The target is an HPF/RaiA family ribosome-associated protein from Bacteroidota.

Target sequence: MKYTENYEGIKLDVQAVDINVDAAVQERIRKLLSRLGRYYRGITHADVYLEDKDTKSTKQKQVSIRLGVAGQDPFAAEYGDEFMALLAAVEEKLRRQLEKR

Starting antibody Fv, with heavy (HC) and light (LC) chains each numbered sequentially: VH: EVQLVESGGGLVQPGGSLRLSCAASGFTDDDYFDHWVRQAPGKGLEWVASIKGDGSYTYYADSVKGRFTISADTSKNTAYLQMNSLRAEDTAVYYCARTSLDGTLGLSFEYWGQGTLVTVSS VL: DIQMTQSPSSLSASVGDRVTITCRASQSIISFLAWYQQKPGKAPKLLIYSASSLQSGVPSRFSGSRSGTDFTLTISSLQPEDFATYYCQQTARMPWTFGEGTKVEIK

The two are predicted to dock like this:
Amino acid sequence: MKYTENYEGIKLDVQAVDINVDAAVQERIRKLLSRLGRYYRGITHADVYLEDKDTKSTKQKQVSIRLGVAGQDPFAAEYGDEFMALLAAVEEKLRRQLEKR
Amino acid sequence: EVQLVESGGGLVQPGGSLRLSCAASGFTDDDYFDHWVRQAPGKGLEWVASIKGDGSYTYYADSVKGRFTISADTSKNTAYLQMNSLRAEDTAVYYCARTSLDGTLGLSFEYWGQGTLVTVSS
Amino acid sequence: DIQMTQSPSSLSASVGDRVTITCRASQSIISFLAWYQQKPGKAPKLLIYSASSLQSGVPSRFSGSRSGTDFTLTISSLQPEDFATYYCQQTARMPWTFGEGTKVEIK
Repeated sequence: MKYTENYEGIKLDVQAVDINVDAAVQERIRKLLSRLGRYYRGITHADVYLEDKDTKSTKQKQVSIRLGVAGQDPFAAEYGDEFMALLAAVEEKLRRQLEKR
Repeated sequence: EVQLVESGGGLVQPGGSLRLSCAASGFTDDDYFDHWVRQAPGKGLEWVASIKGDGSYTYYADSVKGRFTISADTSKNTAYLQMNSLRAEDTAVYYCARTSLDGTLGLSFEYWGQGTLVTVSS
Repeated sequence: DIQMTQSPSSLSASVGDRVTITCRASQSIISFLAWYQQKPGKAPKLLIYSASSLQSGVPSRFSGSRSGTDFTLTISSLQPEDFATYYCQQTARMPWTFGEGTKVEIK
């Protein structure tokens, strides 16, 4: 699943490798951008990478997000069991990086 | 000044075992992956295994699955690669490398050790 | 697994030449690609991250670009210290995979 969207002035590119993400996860990504965008006004784009690795030997989800800003782009990644929890953890990491600016 | 230092390389016969160590110093972050990457003589780079710094996630290249085990001792700031059932094709310089999970460099391998040579020969 | 196809495998160039090295990913990795330089007997050194961002301390003659799944490393004016082997690596997901390398030799 792959989609591009302009959300509240932020170009959102999402790639979910070999999976479809449900509407709740998609809305959680939008909420993440809305909250960070109100916190820091210079965000112009977001690259979001989602994977649900489910093999006999590996069961692990990944969320990686890069935000486009002036200067060095914030980046965070999380690995774990549930996308909603991973998105919350990535959001907090990105917020901390934006706060240091 | 951050540093990764590999140790434990040497000459070993086929079917033998060897344990590599990657000692980390000067790092202040707590959210990272440590990696092992090998390079056979005259060949390119091949990723071998990764471990999250808290030990919660490991992943292996297919070529070493079932034979190699990556582990970490956070009290010693050291990652390990236990190599069992060694084969001639495992002969390589083994590098450790580190990726930060909440920096600006993506999942690139930002820091590298200088490598340790493993030779598997009769 | 994401295969990285790197070309050329080697090239000969003179000091001052413009050098271009390419990598193609077998599937989309967005911008999650790194470039490394390796000199004989040394560990790889990160040059470019996120396809086009220059690592601190790397000279501005190095640049990276992306077009879809095609990625390019460019050295605008080759210097004596740039004779090395260069590797691309996808940094999207495990298993992490490298290109086969490009050896840049003095002509």

All structures and outcomes here are computational predictions for the binding interface, not measurements.

## Step 1: HC 31, 57 and 104

Q: HC Asp31 forms a salt bridge with target Lys93 near the like-charged Glu78, HC Tyr57 packs on target Gln60 and Tyr79, and HC Thr104 contacts target Gln72 and Asp73. Is the HC D31E, Y57N, T104K variant predicted to outperform its parent, the starting design?

A: No, it underperforms badly. No reliable pose emerges, and the blame cannot be assigned to one replacement.

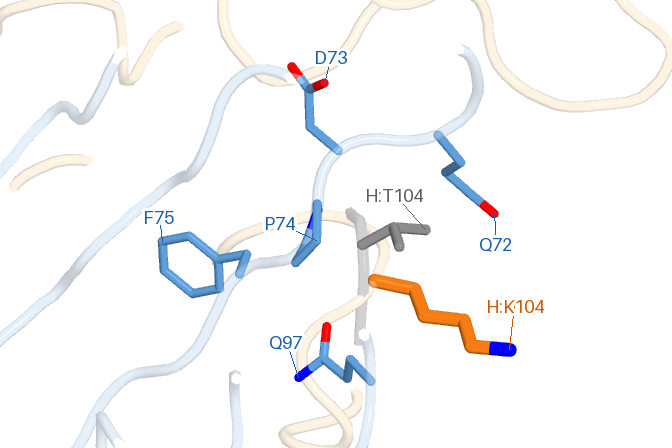
HC T104K near target Gln72, Asp73 and Pro74, with the old side chain gray, the new one orange and the target's residues blue. The close-ups each come from a single predicted structure, whose polar contacts are dashed; the text follows the consensus of the predictions, so the two can differ.

## Step 2: HC 33 and 107, LC 94

Q: HC Phe33 rests on target Tyr79, HC Leu107 rests on target Phe75, and the LC Met94 backbone hydrogen-bonds to target Lys53. What do HC F33R, HC L107I and LC M94F do to predicted binding?

A: They weaken it greatly, leaving the placement uncertain. Putting a charge into an aromatic contact may be costly, but F33R is not tested alone.

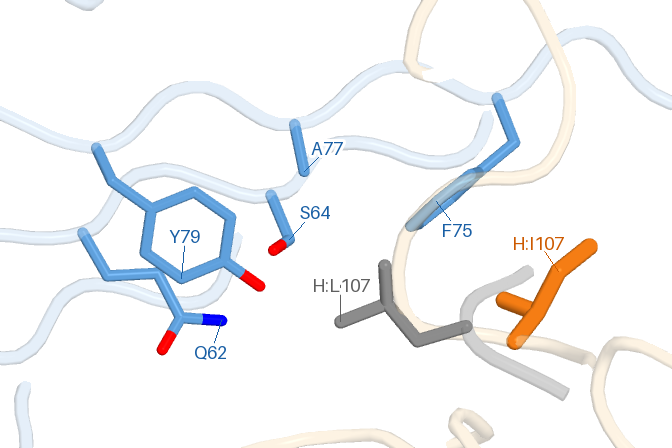
HC L107I beside target Phe75, Ala77 and Tyr79.

## Step 3: LC 31

Q: LC Ser31, in CDR-L1, hydrogen-bonds to target Asp47 and Arg66. Would LC S31N be expected to bind better or worse than the parent?

A: Far worse, with no dependable pose. Asparagine can also hydrogen-bond, so its greater size may be the problem.

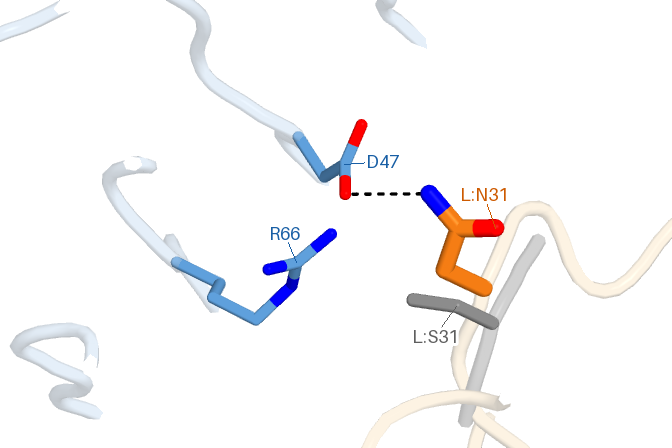
LC S31N beside target Asp47 and Arg66.

## Step 4: HC 101

Q: HC Leu101, in CDR-H3, makes a backbone-to-backbone hydrogen bond with Ala77 on a target strand. If I introduce L101H, does predicted binding go down?

A: Yes, it drops sharply, and the complex cannot be modelled with confidence. Histidine has the same backbone groups, so its polar ring presumably suits the surroundings poorly.

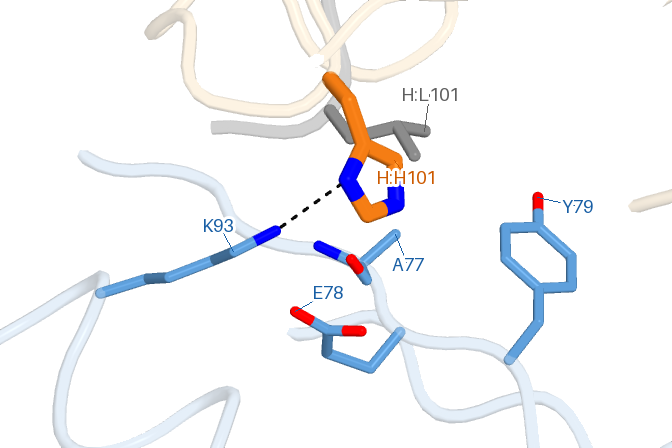
HC L101H near target Ala77, Glu78, Tyr79 and Lys93.

## Step 5: LC 31

Q: The parent still has LC Ser31 bonded to target Asp47 and Arg66. Which direction does predicted affinity move with S31A?

A: Nowhere; it stays about level, and serine is kept. Alanine only grazes those residues, while HC Asp102 gains a hydrogen bond to target Gln97. Together with step 3, this suggests that small size matters more here than the hydroxyl.

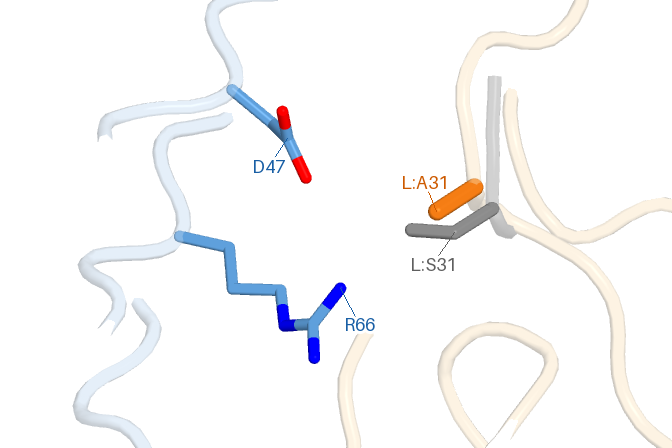
LC S31A beside target Asp47 and Arg66.

## Step 6: HC 33, 106 and 107

Q: HC Phe33 packs on target Tyr79, while HC Gly106 brushes target Phe75 and HC Leu107 packs on it. Is the HC F33D, G106P, L107G variant predicted to outperform the parent?

A: No, it falls far short and has no convincing pose. Losing an aromatic contact or constraining CDR-H3 with proline could each contribute.

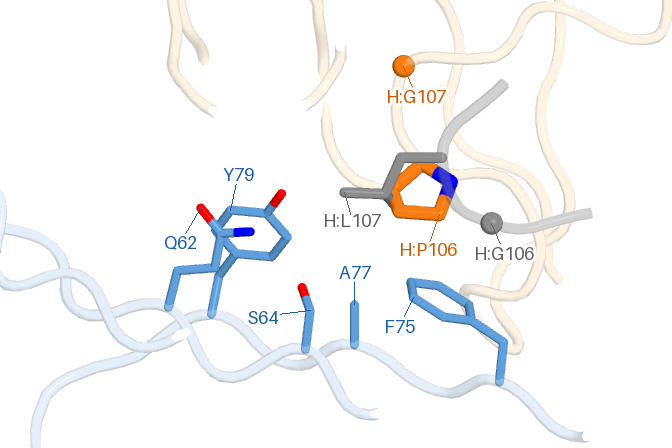
HC G106P and L107G, overlaid on the parent's pose, near target Phe75, Ala77 and Tyr79.

## Step 7: HC 102 and 107, LC 30

Q: HC Asp102 meets target Lys93, Arg96 and Gln97 on a helix. HC Leu107 packs on target Phe75, and LC Ile30 on target Gln15 and Asp47. What do HC D102E, HC L107G and LC I30L do to predicted binding?

A: They strengthen it greatly, and this becomes the parent. Glu102 keeps the salt bridge with Arg96 and packs on Lys93 and Gln97, while Gly107 hardly reaches Phe75. Leu30 extends its packing to target Val48 and Tyr49, LC Ser28 now packs on target Gln15, and LC Phe32 adds target Ser64. A closer LC fit against the strands may explain the gain, though the replacements share the credit.

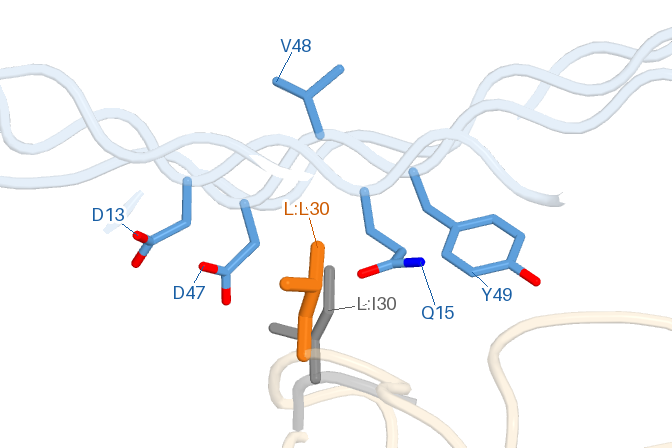
LC I30L against target Asp13, Gln15, Asp47, Val48 and Tyr49.

## Step 8: HC 33, 56 and 103

Q: HC Phe33 lies on target Tyr79, HC Ser56 has no lasting target contact, and HC Gly103 bonds backbone to backbone with target Phe75. Would HC F33L, S56P and G103K be expected to bind better or worse than the parent?

A: Much worse, with the pose left unresolved. Lysine may crowd the backbone pairing, but the other replacements could also be responsible.

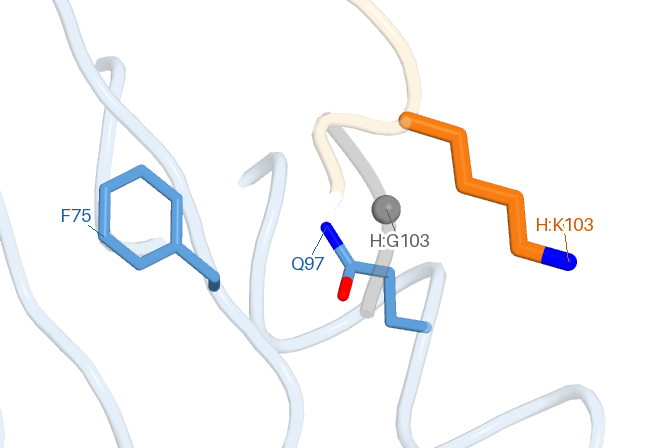
HC G103K near target Phe75 and Gln97.

## Step 9: HC 100 and 105

Q: In CDR-H3, HC Ser100 only skims target Phe75, and HC Leu105 makes no consistent target contact. If I introduce S100E and L105N, does predicted binding go down?

A: No, it goes up, and both are carried forward. Glu100 still only skims Phe75, and Asn105 lightly touches target Asp73 and Phe75. LC Ser28 loses its packing on target Gln15, as does LC Leu30 on target Tyr49. These contacts do not explain the gain.

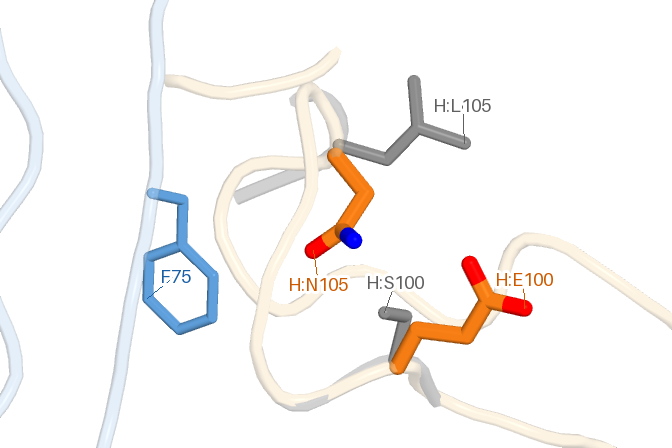
HC S100E and L105N near target Phe75.

## Step 10: HC 102

Q: HC Glu102 packs on target Lys93 and Gln97 and forms a salt bridge with Arg96. Which direction does predicted affinity move with E102D?

A: It stays roughly put, and the parent keeps glutamate. The shorter aspartate loses the salt bridge but still packs on Lys93 and hydrogen-bonds to Gln97. The HC Leu101 backbone also gains a bond to Lys93, so these exchanges may cancel.

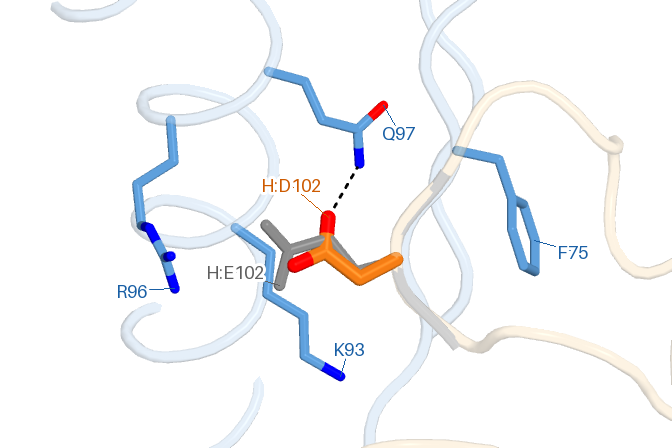
HC E102D beside target Lys93, Arg96 and Gln97.

## Step 11: HC 106

Q: HC Gly106 makes only glancing contact with target Phe75. Is the G106R variant predicted to outperform the parent?

A: No, it underperforms by a wide margin. Arginine gains no real hold on Phe75. LC Arg93 adds a hydrogen bond to target Tyr49, but HC Leu101 loses its packing on target Tyr79, suggesting that a side chain here disturbs CDR-H3.

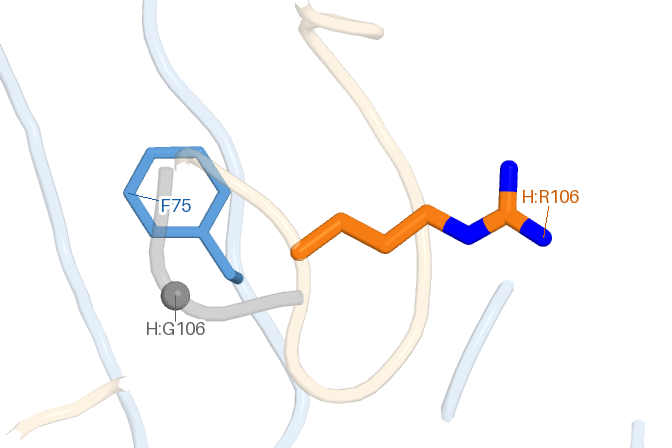
HC G106R near target Phe75.

## Step 12: HC 57 and 106, LC 32

Q: HC Tyr57 packs on target Tyr79, and HC Gly106 brushes target Phe75. LC Phe32 covers target Asp47, Tyr49, Ser64, Ile65, Arg66 and Phe75. What do HC Y57E, HC G106E and LC F32M do to predicted binding?

A: They weaken it severely, and no trustworthy pose remains. Flexible methionine may cover the strands less well than a flat ring, but the loss of Tyr57 or Gly106 could matter as much.

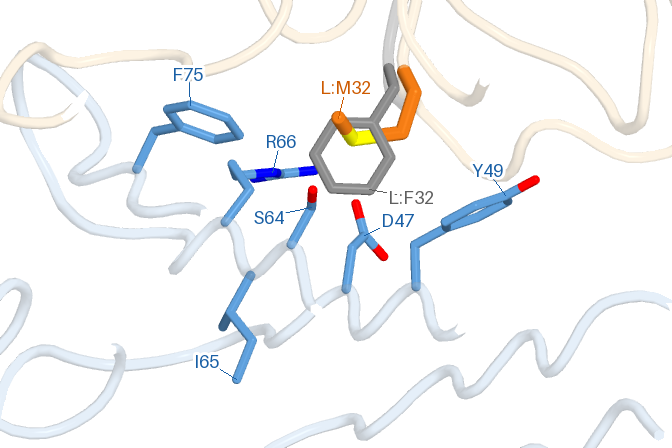
LC F32M, overlaid on the parent's pose, against target Asp47, Tyr49, Ser64, Arg66 and Phe75.

## Step 13: HC 52

Q: HC Lys52, in CDR-H2, scarcely reaches target Tyr79. Would K52I be expected to bind better or worse than the parent?

A: Neither; about the same, so lysine stays. Isoleucine packs on Tyr79, but LC Leu30 loses its packing on target Val48, perhaps offsetting the benefit.

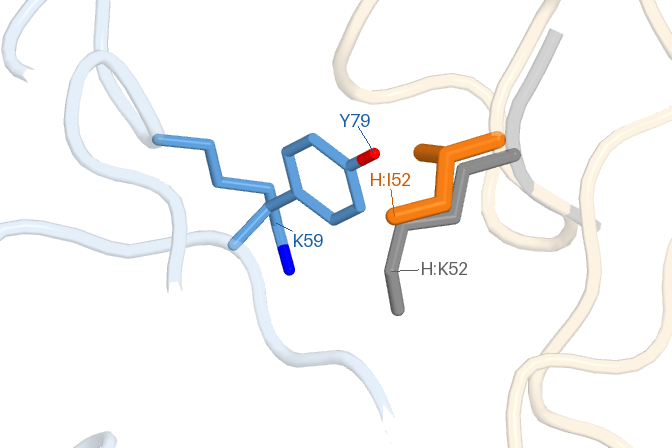
HC K52I near target Lys59 and Tyr79.

## Step 14: LC 94

Q: LC Met94, in CDR-L3, now only grazes target Lys53. If I introduce M94F, does predicted binding go down?

A: No, it goes up, giving a new parent. Phe94 packs on target Tyr79 and hydrogen-bonds to Lys53 through its backbone. LC Arg93 gains packing on target Val17 and a hydrogen bond to target Tyr49, which LC Leu30 packs on again. The aromatic contact probably steadies CDR-L3, a benefit not apparent among the combined replacements of step 2.

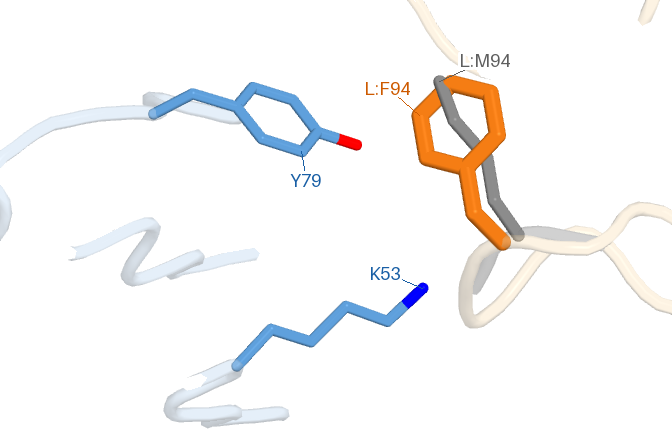
LC M94F beside target Lys53 and Tyr79.

## Step 15: HC 103, LC 28 and 30

Q: HC Gly103 pairs with the backbone of target Phe75, and LC Ser28 hydrogen-bonds to target Gln15. LC Leu30 spans target Asp13, Gln15 and Asp47 to Tyr49. Which direction does predicted affinity move with HC G103P, LC S28P and LC L30G?

A: Steeply downward, without a credible pose. Proline lacks both a backbone NH and serine's hydroxyl, and glycine cannot supply leucine's packing, so any of these could hurt.

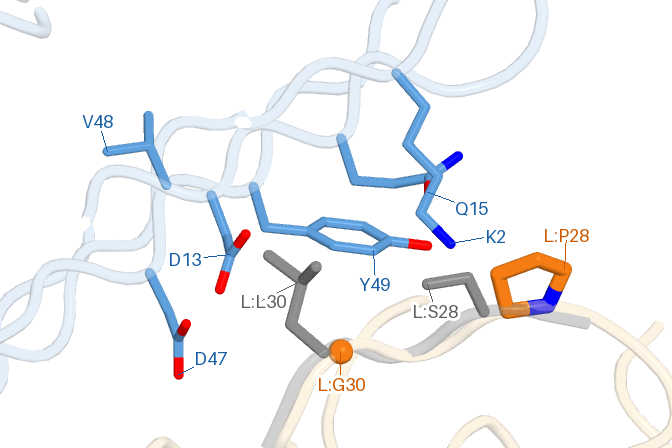
LC L30G and S28P, overlaid on the parent's pose, near target Asp13, Gln15, Asp47 and Tyr49.

## Step 16: HC 101 and 104, LC 94

Q: HC Leu101 bonds to the backbone of target Ala77 and packs on target Tyr79. HC Thr104 rests on target Gln72 and Asp73, and LC Phe94 engages target Lys53 and Tyr79. Is the HC L101I, HC T104L, LC F94L variant predicted to outperform the parent?

A: No, it does far worse. Ile101 keeps the backbone bond but packs on Ala77 instead of Tyr79, Leu104 retains only Gln72, and Leu94 makes just faint contacts. LC Arg93 also loses its Val17 packing and Tyr49 hydrogen bond. Reduced packing on Tyr79 from both chains is a plausible cause.

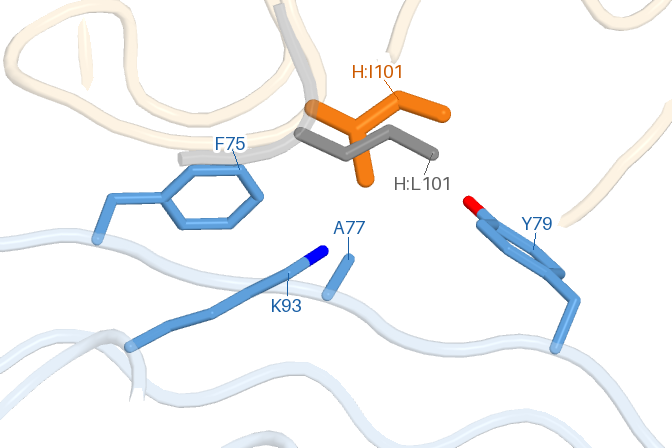
HC L101I near target Phe75, Ala77, Tyr79 and Lys93.

## Step 17: HC 106

Q: HC Gly106 still sits at the edge of target Phe75. What does G106F do to predicted binding?

A: It weakens it greatly, and the pose becomes uncertain. Every variant replacing this glycine fares badly, including those with arginine or phenylalanine alone, so the loop probably needs its small size or backbone freedom.

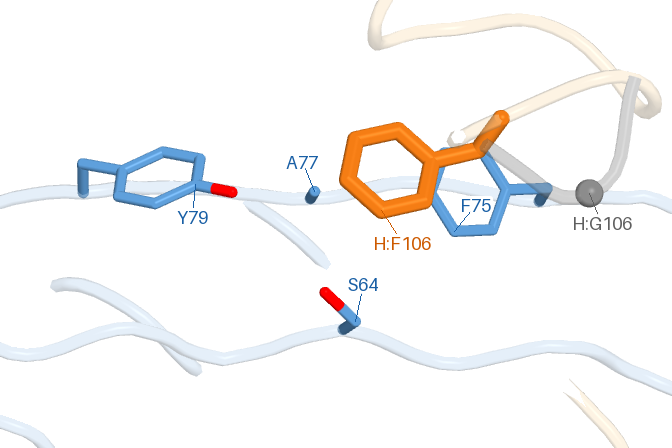
HC G106F, overlaid on the parent's pose, near target Ser64, Phe75, Ala77 and Tyr79.

## The resulting design

The best design comes from step 14 and carries HC S100E, D102E, L105N and L107G with LC I30L and M94F. It has a confidently modelled interface and is predicted to bind far better than the start.

Final sequence: VH: EVQLVESGGGLVQPGGSLRLSCAASGFTDDDYFDHWVRQAPGKGLEWVASIKGDGSYTYYADSVKGRFTISADTSKNTAYLQMNSLRAEDTAVYYCARTELEGTNGGSFEYWGQGTLVTVSS VL: DIQMTQSPSSLSASVGDRVTITCRASQSILSFLAWYQQKPGKAPKLLIYSASSLQSGVPSRFSGSRSGTDFTLTISSLQPEDFATYYCQQTARFPWTFGEGTKVEIK

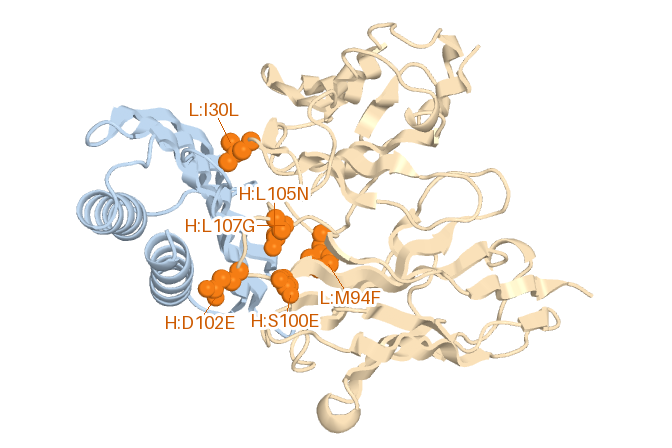
The whole final complex, with the target pale blue, the binder pale orange and side chains that differ from the start as orange spheres.

## What this target wants

The predictions favor hydrophobic packing on the target's strands. Target Tyr79 gathers HC Phe33, Tyr57 and Leu101 together with LC Phe94, where an aromatic ring improves on methionine. LC Leu30 and Phe32 cover the area around target Asp47 and Tyr49, and LC Arg93 forms a salt bridge with target Glu51.

In CDR-H3, the models favor backbone pairing from HC Leu101 and Gly103 to target Ala77 and Phe75. Either acidic residue at HC 102 suits the helix bearing target Lys93 and Arg96. The polar pair HC Glu100 and Asn105 is also favored, for reasons the contacts leave open.

The predictions argue for keeping glycine at HC 106 and a small residue at LC 31, and for avoiding histidine at HC 101. Replacing HC Phe33, Tyr57, Gly103, Thr104 or LC Phe32 also looks risky, although that evidence comes only from combined replacements.